The target is a bacterial DUF3861 domain-containing protein.

Target sequence: MGIYKYKVTVEDLGERKVDPDVHAPLVFYPENHDNILNIAERQASRWPAFTADEAASLAIGLKLFAEVGLKHRNDPLFAPLMPHLREFIGRLKQGPATSSSQALGPDDVLAVEAKP

Starting minibinder sequence: SEEELFRLFKRVIEVAVSPENFEKLAERYKDNVNLFFEQLIEHIKKVGKGKDYLRSLGMSEEAINEFFEEVADRLTIGEFPSIDDFVEYLRELD

Predicted starting complex, target first:
Amino acid sequence: MGIYKYKVTVEDLGERKVDPDVHAPLVFYPENHDNILNIAERQASRWPAFTADEAASLAIGLKLFAEVGLKHRNDPLFAPLMPHLREFIGRLKQGPATSSSQALGPDDVLAVEAKP
Amino acid sequence: SEEELFRLFKRVIEVAVSPENFEKLAERYKDNVNLFFEQLIEHIKKVGKGKDYLRSLGMSEEAINEFFEEVADRLTIGEFPSIDDFVEYLRELD
């Protein structure tokens, strides 16, 4: 696993009826253990029901959030979330047709060991 | 560090999982690397030898539980494209 460095820019497009003031761009420089651009491509192909913007938002947002969560995993804010984050990421990586496999976890392990 | 965590996990796998059982898990879950990680950890916990090894190093039950939780977090949030990439990563830790 490597360390990837990114520049992220969020620009307010100002295309709205309310709050007419356009916020100055936010620029920040996160690091990540993963190539999040490649992950975004893989997730987009795995979940075709998402629009391109939804897939990118989910993939990039999740990886940036999860990296912070890992750094602070023992903080009382993050600690209760971590098991649920693992479950969500695992299901996301699997793709849309995975909900039934969780019922086989413990019994599946015993079946592997118990084979005659 | 993350490397030290995974060096310890490598030792736990070596203690708790026969090469034959590792290959069986890898073949069964070859198309779902995160499910492989979950099943690998569950197998280690069920066999008990991995926890006994960690106890022999002086780890408390809370520390052992936290160790497996942290490993699960890092394996799941990290991006291994395949089980072979995970095995290669463990090889390179030496």
């Amino acid at each position: 696993m490597g360390i990837y460095k990114y520049k992220v820019t969020v620009e307010d497009l100002g295309e709205r009826k309310v709050d007419p003031d356009v916020h100055a761009p936010l620029v920040f420089y996160p690091e990540n253990h993963d190539n999040i651009l490649n992950i975004a491509e893989r997730q987009a192909s795995r979940w075709p029901a998402f629009t391109a913007d939804e897939a990118a938002s989910l993939a990039i947002g999740l990886k940036l959030f999860a990296e912070v969560g890992l750094k602070h995993r023992n903080d009382p804010l993050f600690a209760p979330l971590m098991p649920h984050l693992r479950e969500f990421i695992g299901r996301l990586k699997q793709g849309p047709a995975t909900s039934s496999s969780q019922a086989l976890g413990p019994d599946d392990v015993l079946a592997v060991e118990a084979k005659p | 560090s993350e490397e030290e965590l995974f060096r310890l996990f490598k030792r736990v796998i070596e203690v708790a999982v026969s090469p034959e059982n590792f290959e069986k898990l890898a073949e069964r879950y070859k198309d779902n690397v995160n499910l492989f990680f979950e099943q690998l950890i569950e197998h280690i916990k069920k066999v008990g030898k991995g926890k006994d090894y960690l106890r022999s190093l002086g780890m408390s039950e809370e520390a052992i539980n936290e160790f497996f939780e942290e490993v699960a977090d890092r394996l799941t949030i990290g991006e291994f494209p395949s089980i072979d990439d995970f095995v290669e990563y463990l090889r390179e830790l030496d």

Every structure and every change in binding described here is a computational prediction, and none has been checked by measurement.

## Mutant 1: N34E+E79L

How does N34E+E79L affect the binder's recognition of the target?

Prediction: Recognition suffers. In the starting design, binder N34 in helix 3 rests against target G90. The binder's loop residue E79 forms salt bridges with target R42 and K93 and touches D34 and I39. Leucine cannot make those bridges, but the mutant has no reliable bound pose, and either mutation could be responsible. The starting sequence remains the working design.

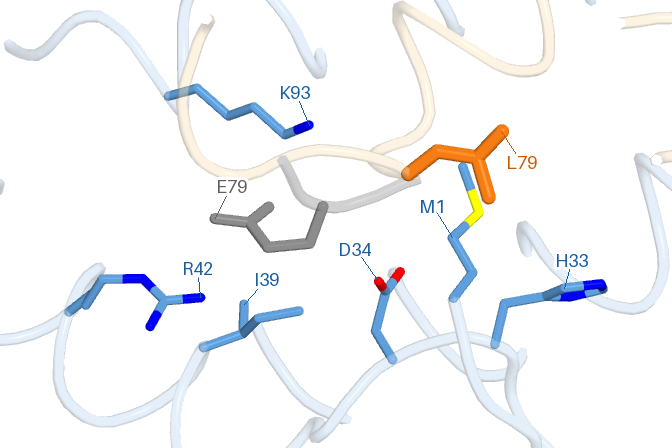
E79L overlaid on the earlier pose near target D34, I39, R42 and K93, with the old side chain gray, the new one orange and target residues blue. Here and below, any dashes link polar atoms that lie close in one sampled model; the text goes by what most predictions agree on, which may be fewer bonds.

## Mutant 2: E69S

What would you expect if the binder carried E69S?

Prediction: Expect roughly unchanged binding. This helix 5 position trades a salt bridge with target R86 for hydrogen bonding to target R73. The new polar contact may offset the lost one, though other contacts also shift. The mutation is not kept.

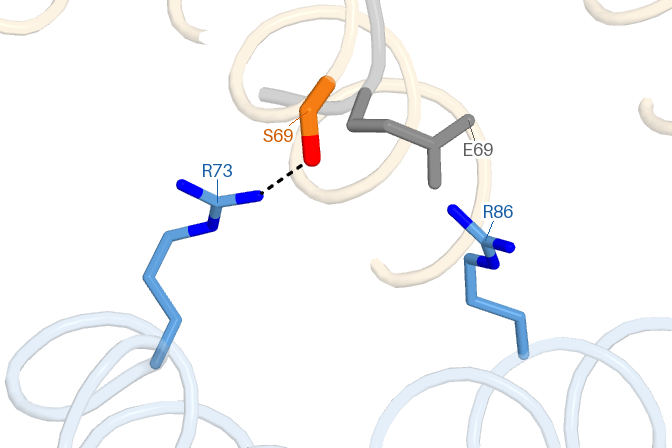
E69S beside target R73 and R86.

## Mutant 3: I77Y

Would you expect I77Y to help the binder engage the target?

Prediction: No, it should hinder engagement. Binder I77, in helix 5, nestles against target A66 and L70 while its backbone hydrogen-bonds to K63. With tyrosine, no convincing complex emerges, perhaps because the ring is too bulky for this nonpolar patch. Isoleucine stays.

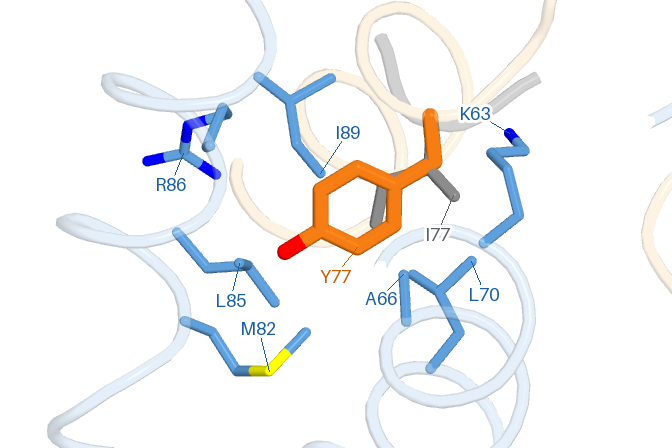
I77Y among target K63, A66, L70 and I89.

## Mutant 4: N32Y+E38P

Does N32Y+E38P enhance binding to the target?

Prediction: No, it reduces binding sharply. The binder's loop residue N32 normally hydrogen-bonds to target Q94, while binder E38 has no lasting target contact. The mutant cannot be placed with confidence. Proline may disrupt helix 3, since it lacks the backbone NH that a helix relies on, but its effect cannot be separated from the tyrosine's. Both are dropped.

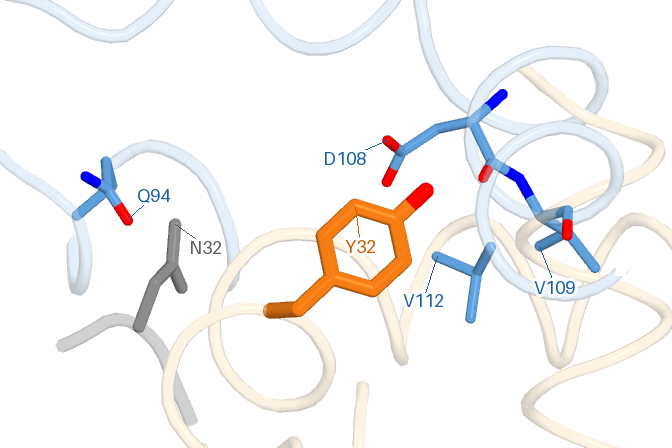
N32Y overlaid on the earlier pose, with target Q94, D108, V109 and V112.

## Mutant 5: E42D

Is binding preserved, improved or reduced following E42D?

Prediction: Preserved. Neither acid makes a persistent target contact from this spot in helix 3, so shortening the side chain while keeping its charge probably matters little. The working design retains E42.

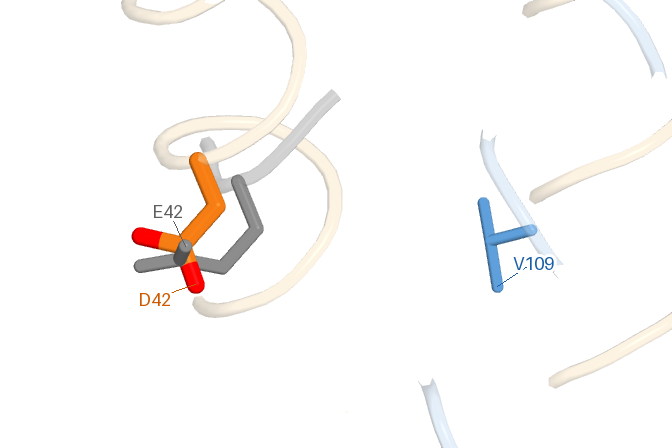
E42D with target V109.

## Mutant 6: I77E

What is the impact of I77E on binding strength?

Prediction: Binding strength decreases. A charged group replaces the hydrocarbon lying against target A66 and L70, and the binder no longer settles into a clear pose. Stripping water from a carboxylate to bury it there is probably costly. I77 stays.

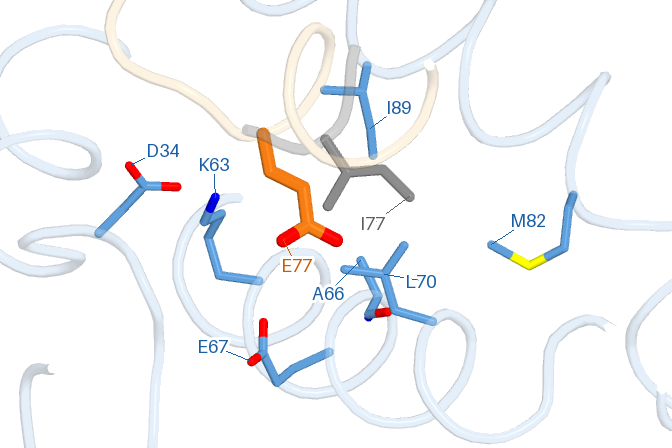
I77E among target K63, A66, E67 and L70.

## Mutant 7: Q39Y

What does Q39Y do to recognition of the target?

Prediction: Recognition looks essentially the same. From helix 3, the binder's glutamine leans on target G105, whereas tyrosine leans on neighbouring P106. Aromatic rings often sit well against proline, but this seems to be an even trade, and it is not carried forward.

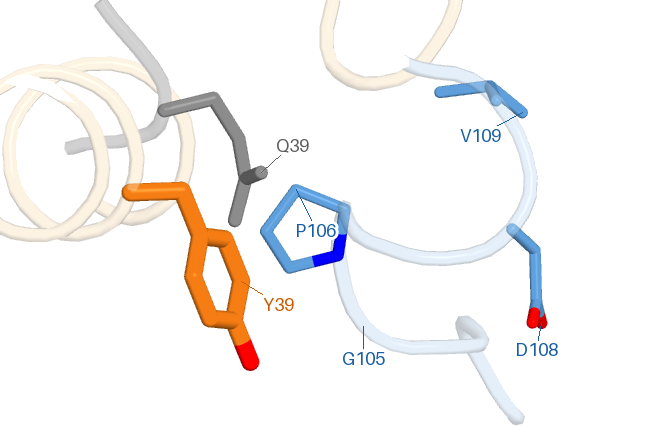
Q39Y near target G105 and P106.

## Mutant 8: R28Y+E79A

What should we expect from R28Y+E79A?

Prediction: Expect about the same binding. Binder A79 gives up the salt bridges to target R42 and K93 and only grazes H33 and D34. In helix 2, where binder R28 had no stable contact, tyrosine hydrogen-bonds to the backbone of target L104 and touches V109. The pose shifts, adding hydrogen bonds to target A111 and E113. Gains in one area may balance losses in the other. Neither mutation is kept.

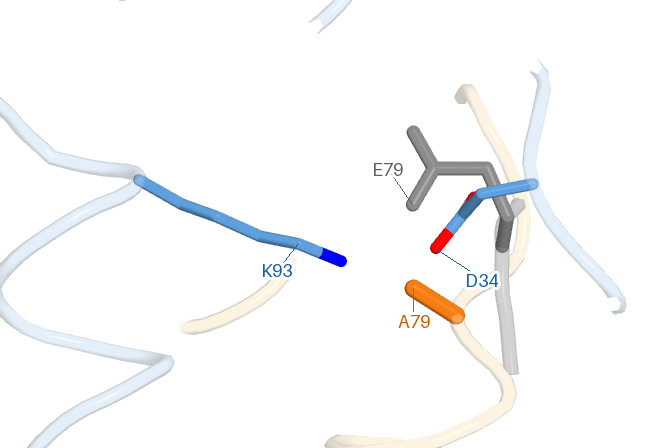
E79A near target D34 and K93, with the old binder overlaid on the new pose.

## Mutant 9: G78Y

Should G78Y help the binder engage the target?

Prediction: Yes, it should help. Glycine in this binder loop offers only a backbone hydrogen bond to target K93. Tyrosine keeps that bond, lies against target M1, H33 and L70, and hydrogen-bonds to H33. A broad ring with a polar tip appears well suited to this partly nonpolar surface, which glycine cannot reach. G78Y joins the working design.

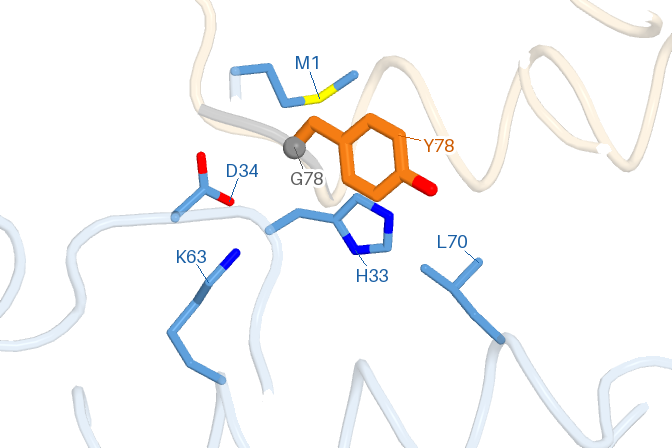
G78Y with target M1, H33 and L70.

## Mutant 10: E79D

Does E79D enhance binding of the working design?

Prediction: Yes, it enhances binding. The shorter acid keeps the salt bridge to target R42, the backbone hydrogen bond to D34 and the packing against D34 and I39. However, it loses the bridge to target K93 and sits near the like charge of D34, so local contacts do not explain the gain. Changes elsewhere may contribute: binder S18 and N21 gain hydrogen bonds to target E113, and binder R28 meets target L104. E79D is carried forward.

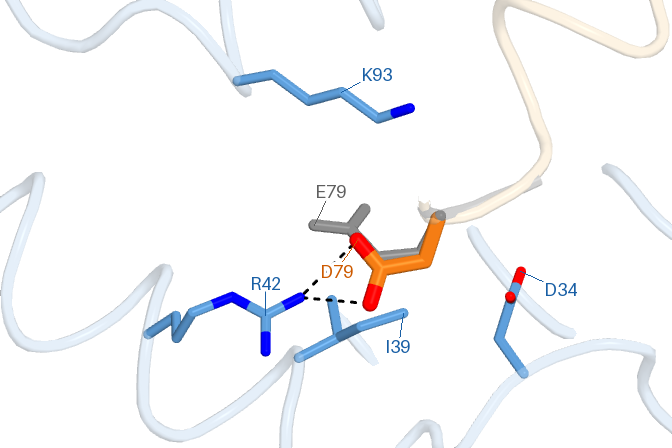
E79D with target D34, I39, R42 and K93.

## Mutant 11: T76Y+D79I

Is binding preserved, improved or reduced after T76Y+D79I?

Prediction: Greatly reduced. In helix 5, binder Y76 keeps threonine's contacts with target R86 and K93 but loses touch with I89. Binder I79 still lies against target D34 and I39 and now touches K93, but it cannot pair with the charge of R42. Extra bulk at 76, the missing salt bridge or both could be responsible. Neither mutation is adopted.

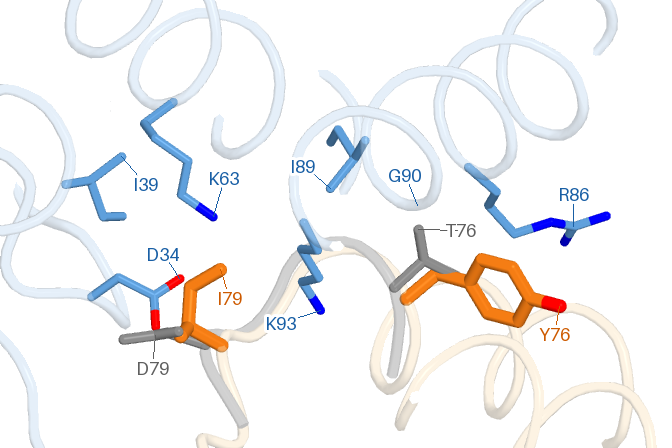
T76Y+D79I with target D34, I39, R86, I89 and K93.

## Mutant 12: E66D+T76A

How does E66D+T76A affect binding strength?

Prediction: Binding strength increases. Both positions lie in helix 5. Binder D66 preserves the salt bridge to target R73. Binder A76 lets go of target I89 but keeps the packing against R86 and the backbone hydrogen bond to K93. Elsewhere, binder K24 reaches target L110, and binder N32 and N34 gain hydrogen bonds to target Q94 and K93, respectively. Smaller side chains may let the partners settle together, though neither mutation is tested alone. Both enter the working design.

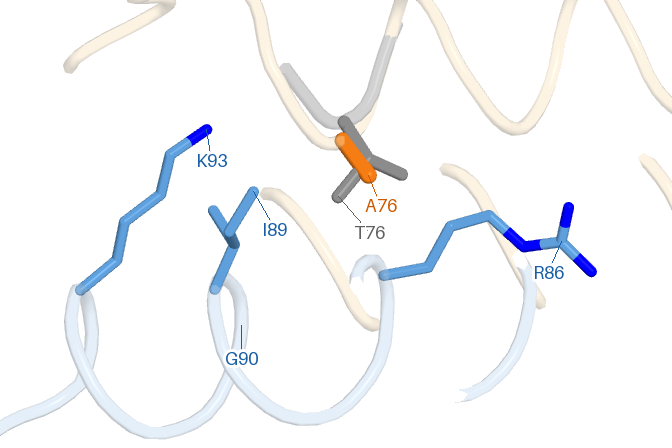
T76A beside target R86, I89, G90 and K93.

## Mutant 13: Q39N+E70K

How well does the binder recognise the target with Q39N+E70K?

Prediction: Recognition suffers. Binder Q39 only brushes target L104, G105 and P106, and asparagine brushes just L104. In helix 5, K70 touches target R73 as glutamate did, but with the charge reversed. Binder R74 also ends up near that arginine, and binder E2 loses its hydrogen bond to target H33. Crowded positive charges are a plausible cause, although Q39N may contribute. The pair is set aside.

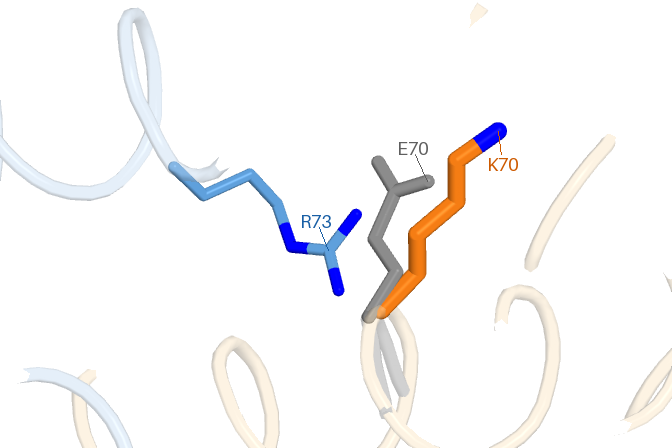
E70K next to target R73.

## Mutant 14: E2L+D66E

What would you expect on introducing E2L+D66E?

Prediction: Expect little change in binding. In helix 1, binder L2 replaces a hydrogen bond to target H33 with packing, and binder Y78 loses its own hydrogen bond to that histidine. Restoring binder E66 maintains the bridge to target R73. This suggests that either acid serves at 66, unless E2L masks a difference. The working design is unchanged.

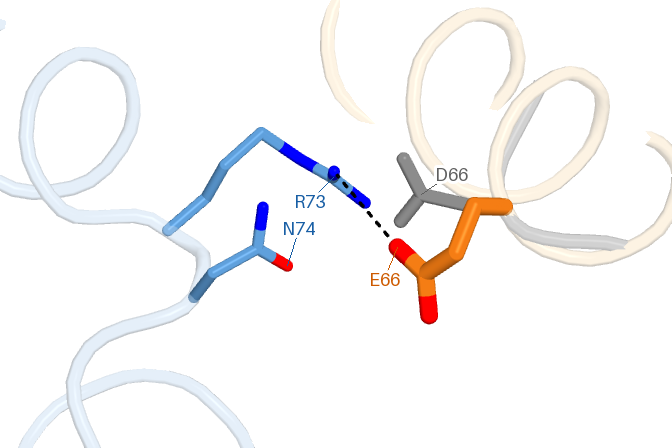
D66E near target R73 and N74.

## Mutant 15: A76F

Would A76F help the binder engage the target?

Prediction: No, it should hinder engagement badly. Phenylalanine retains alanine's contacts with target R86 and K93, while binder N34 stops packing against K93. That hardly explains so large a drop. Together with the mutant containing T76Y, though, it suggests that an aromatic ring fits poorly here. Alanine stays.

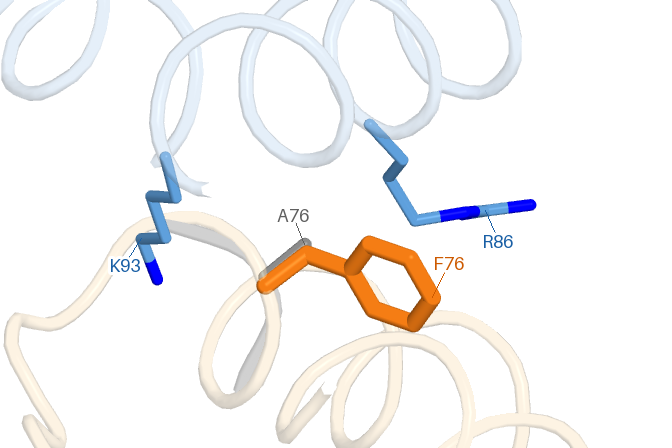
A76F with target R86 and K93.

## Mutant 16: V47T+Y89F

Does V47T+Y89F enhance binding?

Prediction: No, binding is essentially unaltered. In helix 3, binder T47 loses valine's contact with target E113. In helix 6, binder F89 rests against target M1 just as tyrosine does, so the hydroxyl looks dispensable. New packing of binder E2 against target H33 and binder E42 against target P106 may offset any loss. Neither mutation is retained.

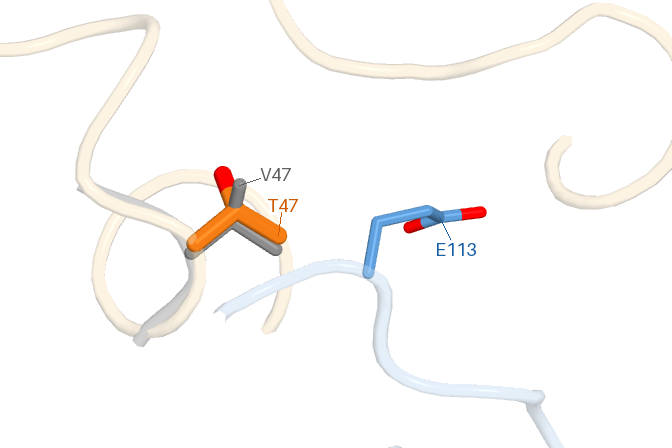
V47T beside target E113.

## Mutant 17: I77L

Is binding preserved, improved or reduced with I77L?

Prediction: Reduced. Leucine keeps isoleucine's contacts with target K63, A66, L70 and I89 and adds L85 and R86, while binder R74 loses contact with target L70. Touching more residues need not mean fitting better. The two side chains differ only in where they branch, so this patch seems sensitive to shape. I77 stays.

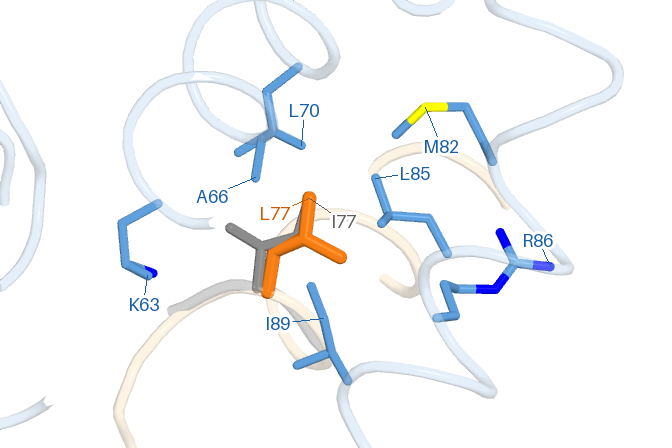
I77L among target A66, L70, L85, R86 and I89.

## What this target wants from a binder

The best design carries E66D+T76A+G78Y+E79D. It is predicted to bind far better than the starting design, with a confidently modelled interface.

Final sequence: SEEELFRLFKRVIEVAVSPENFEKLAERYKDNVNLFFEQLIEHIKKVGKGKDYLRSLGMSEEAINDFFEEVADRLAIYDFPSIDDFVEYLRELD

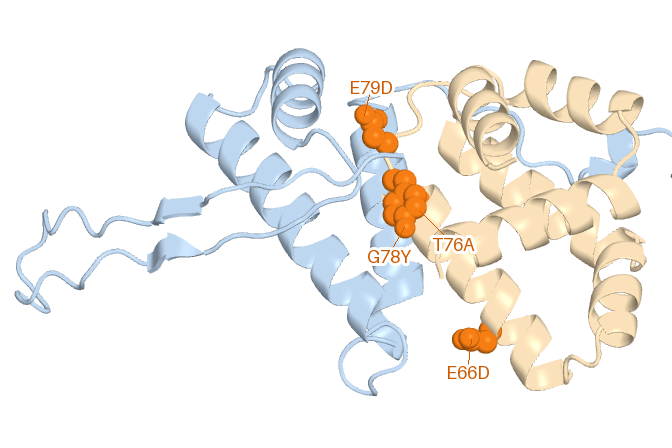
The final complex, with the target pale blue, the binder pale orange and the side chains that differ from the start as orange spheres.

The predictions favor an interface built around the binder's helix 5 and the loop after it. They point to a small side chain at 76, isoleucine at 77 against target A66, L70 and I89, and tyrosine at 78 against target M1, H33 and L70. At 79, which pairs with target R42, they prefer aspartate to glutamate, although alanine is tolerated alongside R28Y.

Around this core, binder D66, E69 and D73 form salt bridges with target R73 or R86, though serine does about as well at 69. Binder helices 2 and 3 add contacts along the target stretch from L104 to E113, where Q39Y makes little predicted difference.

The clearest things to avoid are an aromatic ring at binder position 76 and replacing I77, even with leucine. On the weaker evidence of paired mutations, the predictions also disfavor proline within helix 3, a positive charge at 70 and a bulky nonpolar side chain at 79.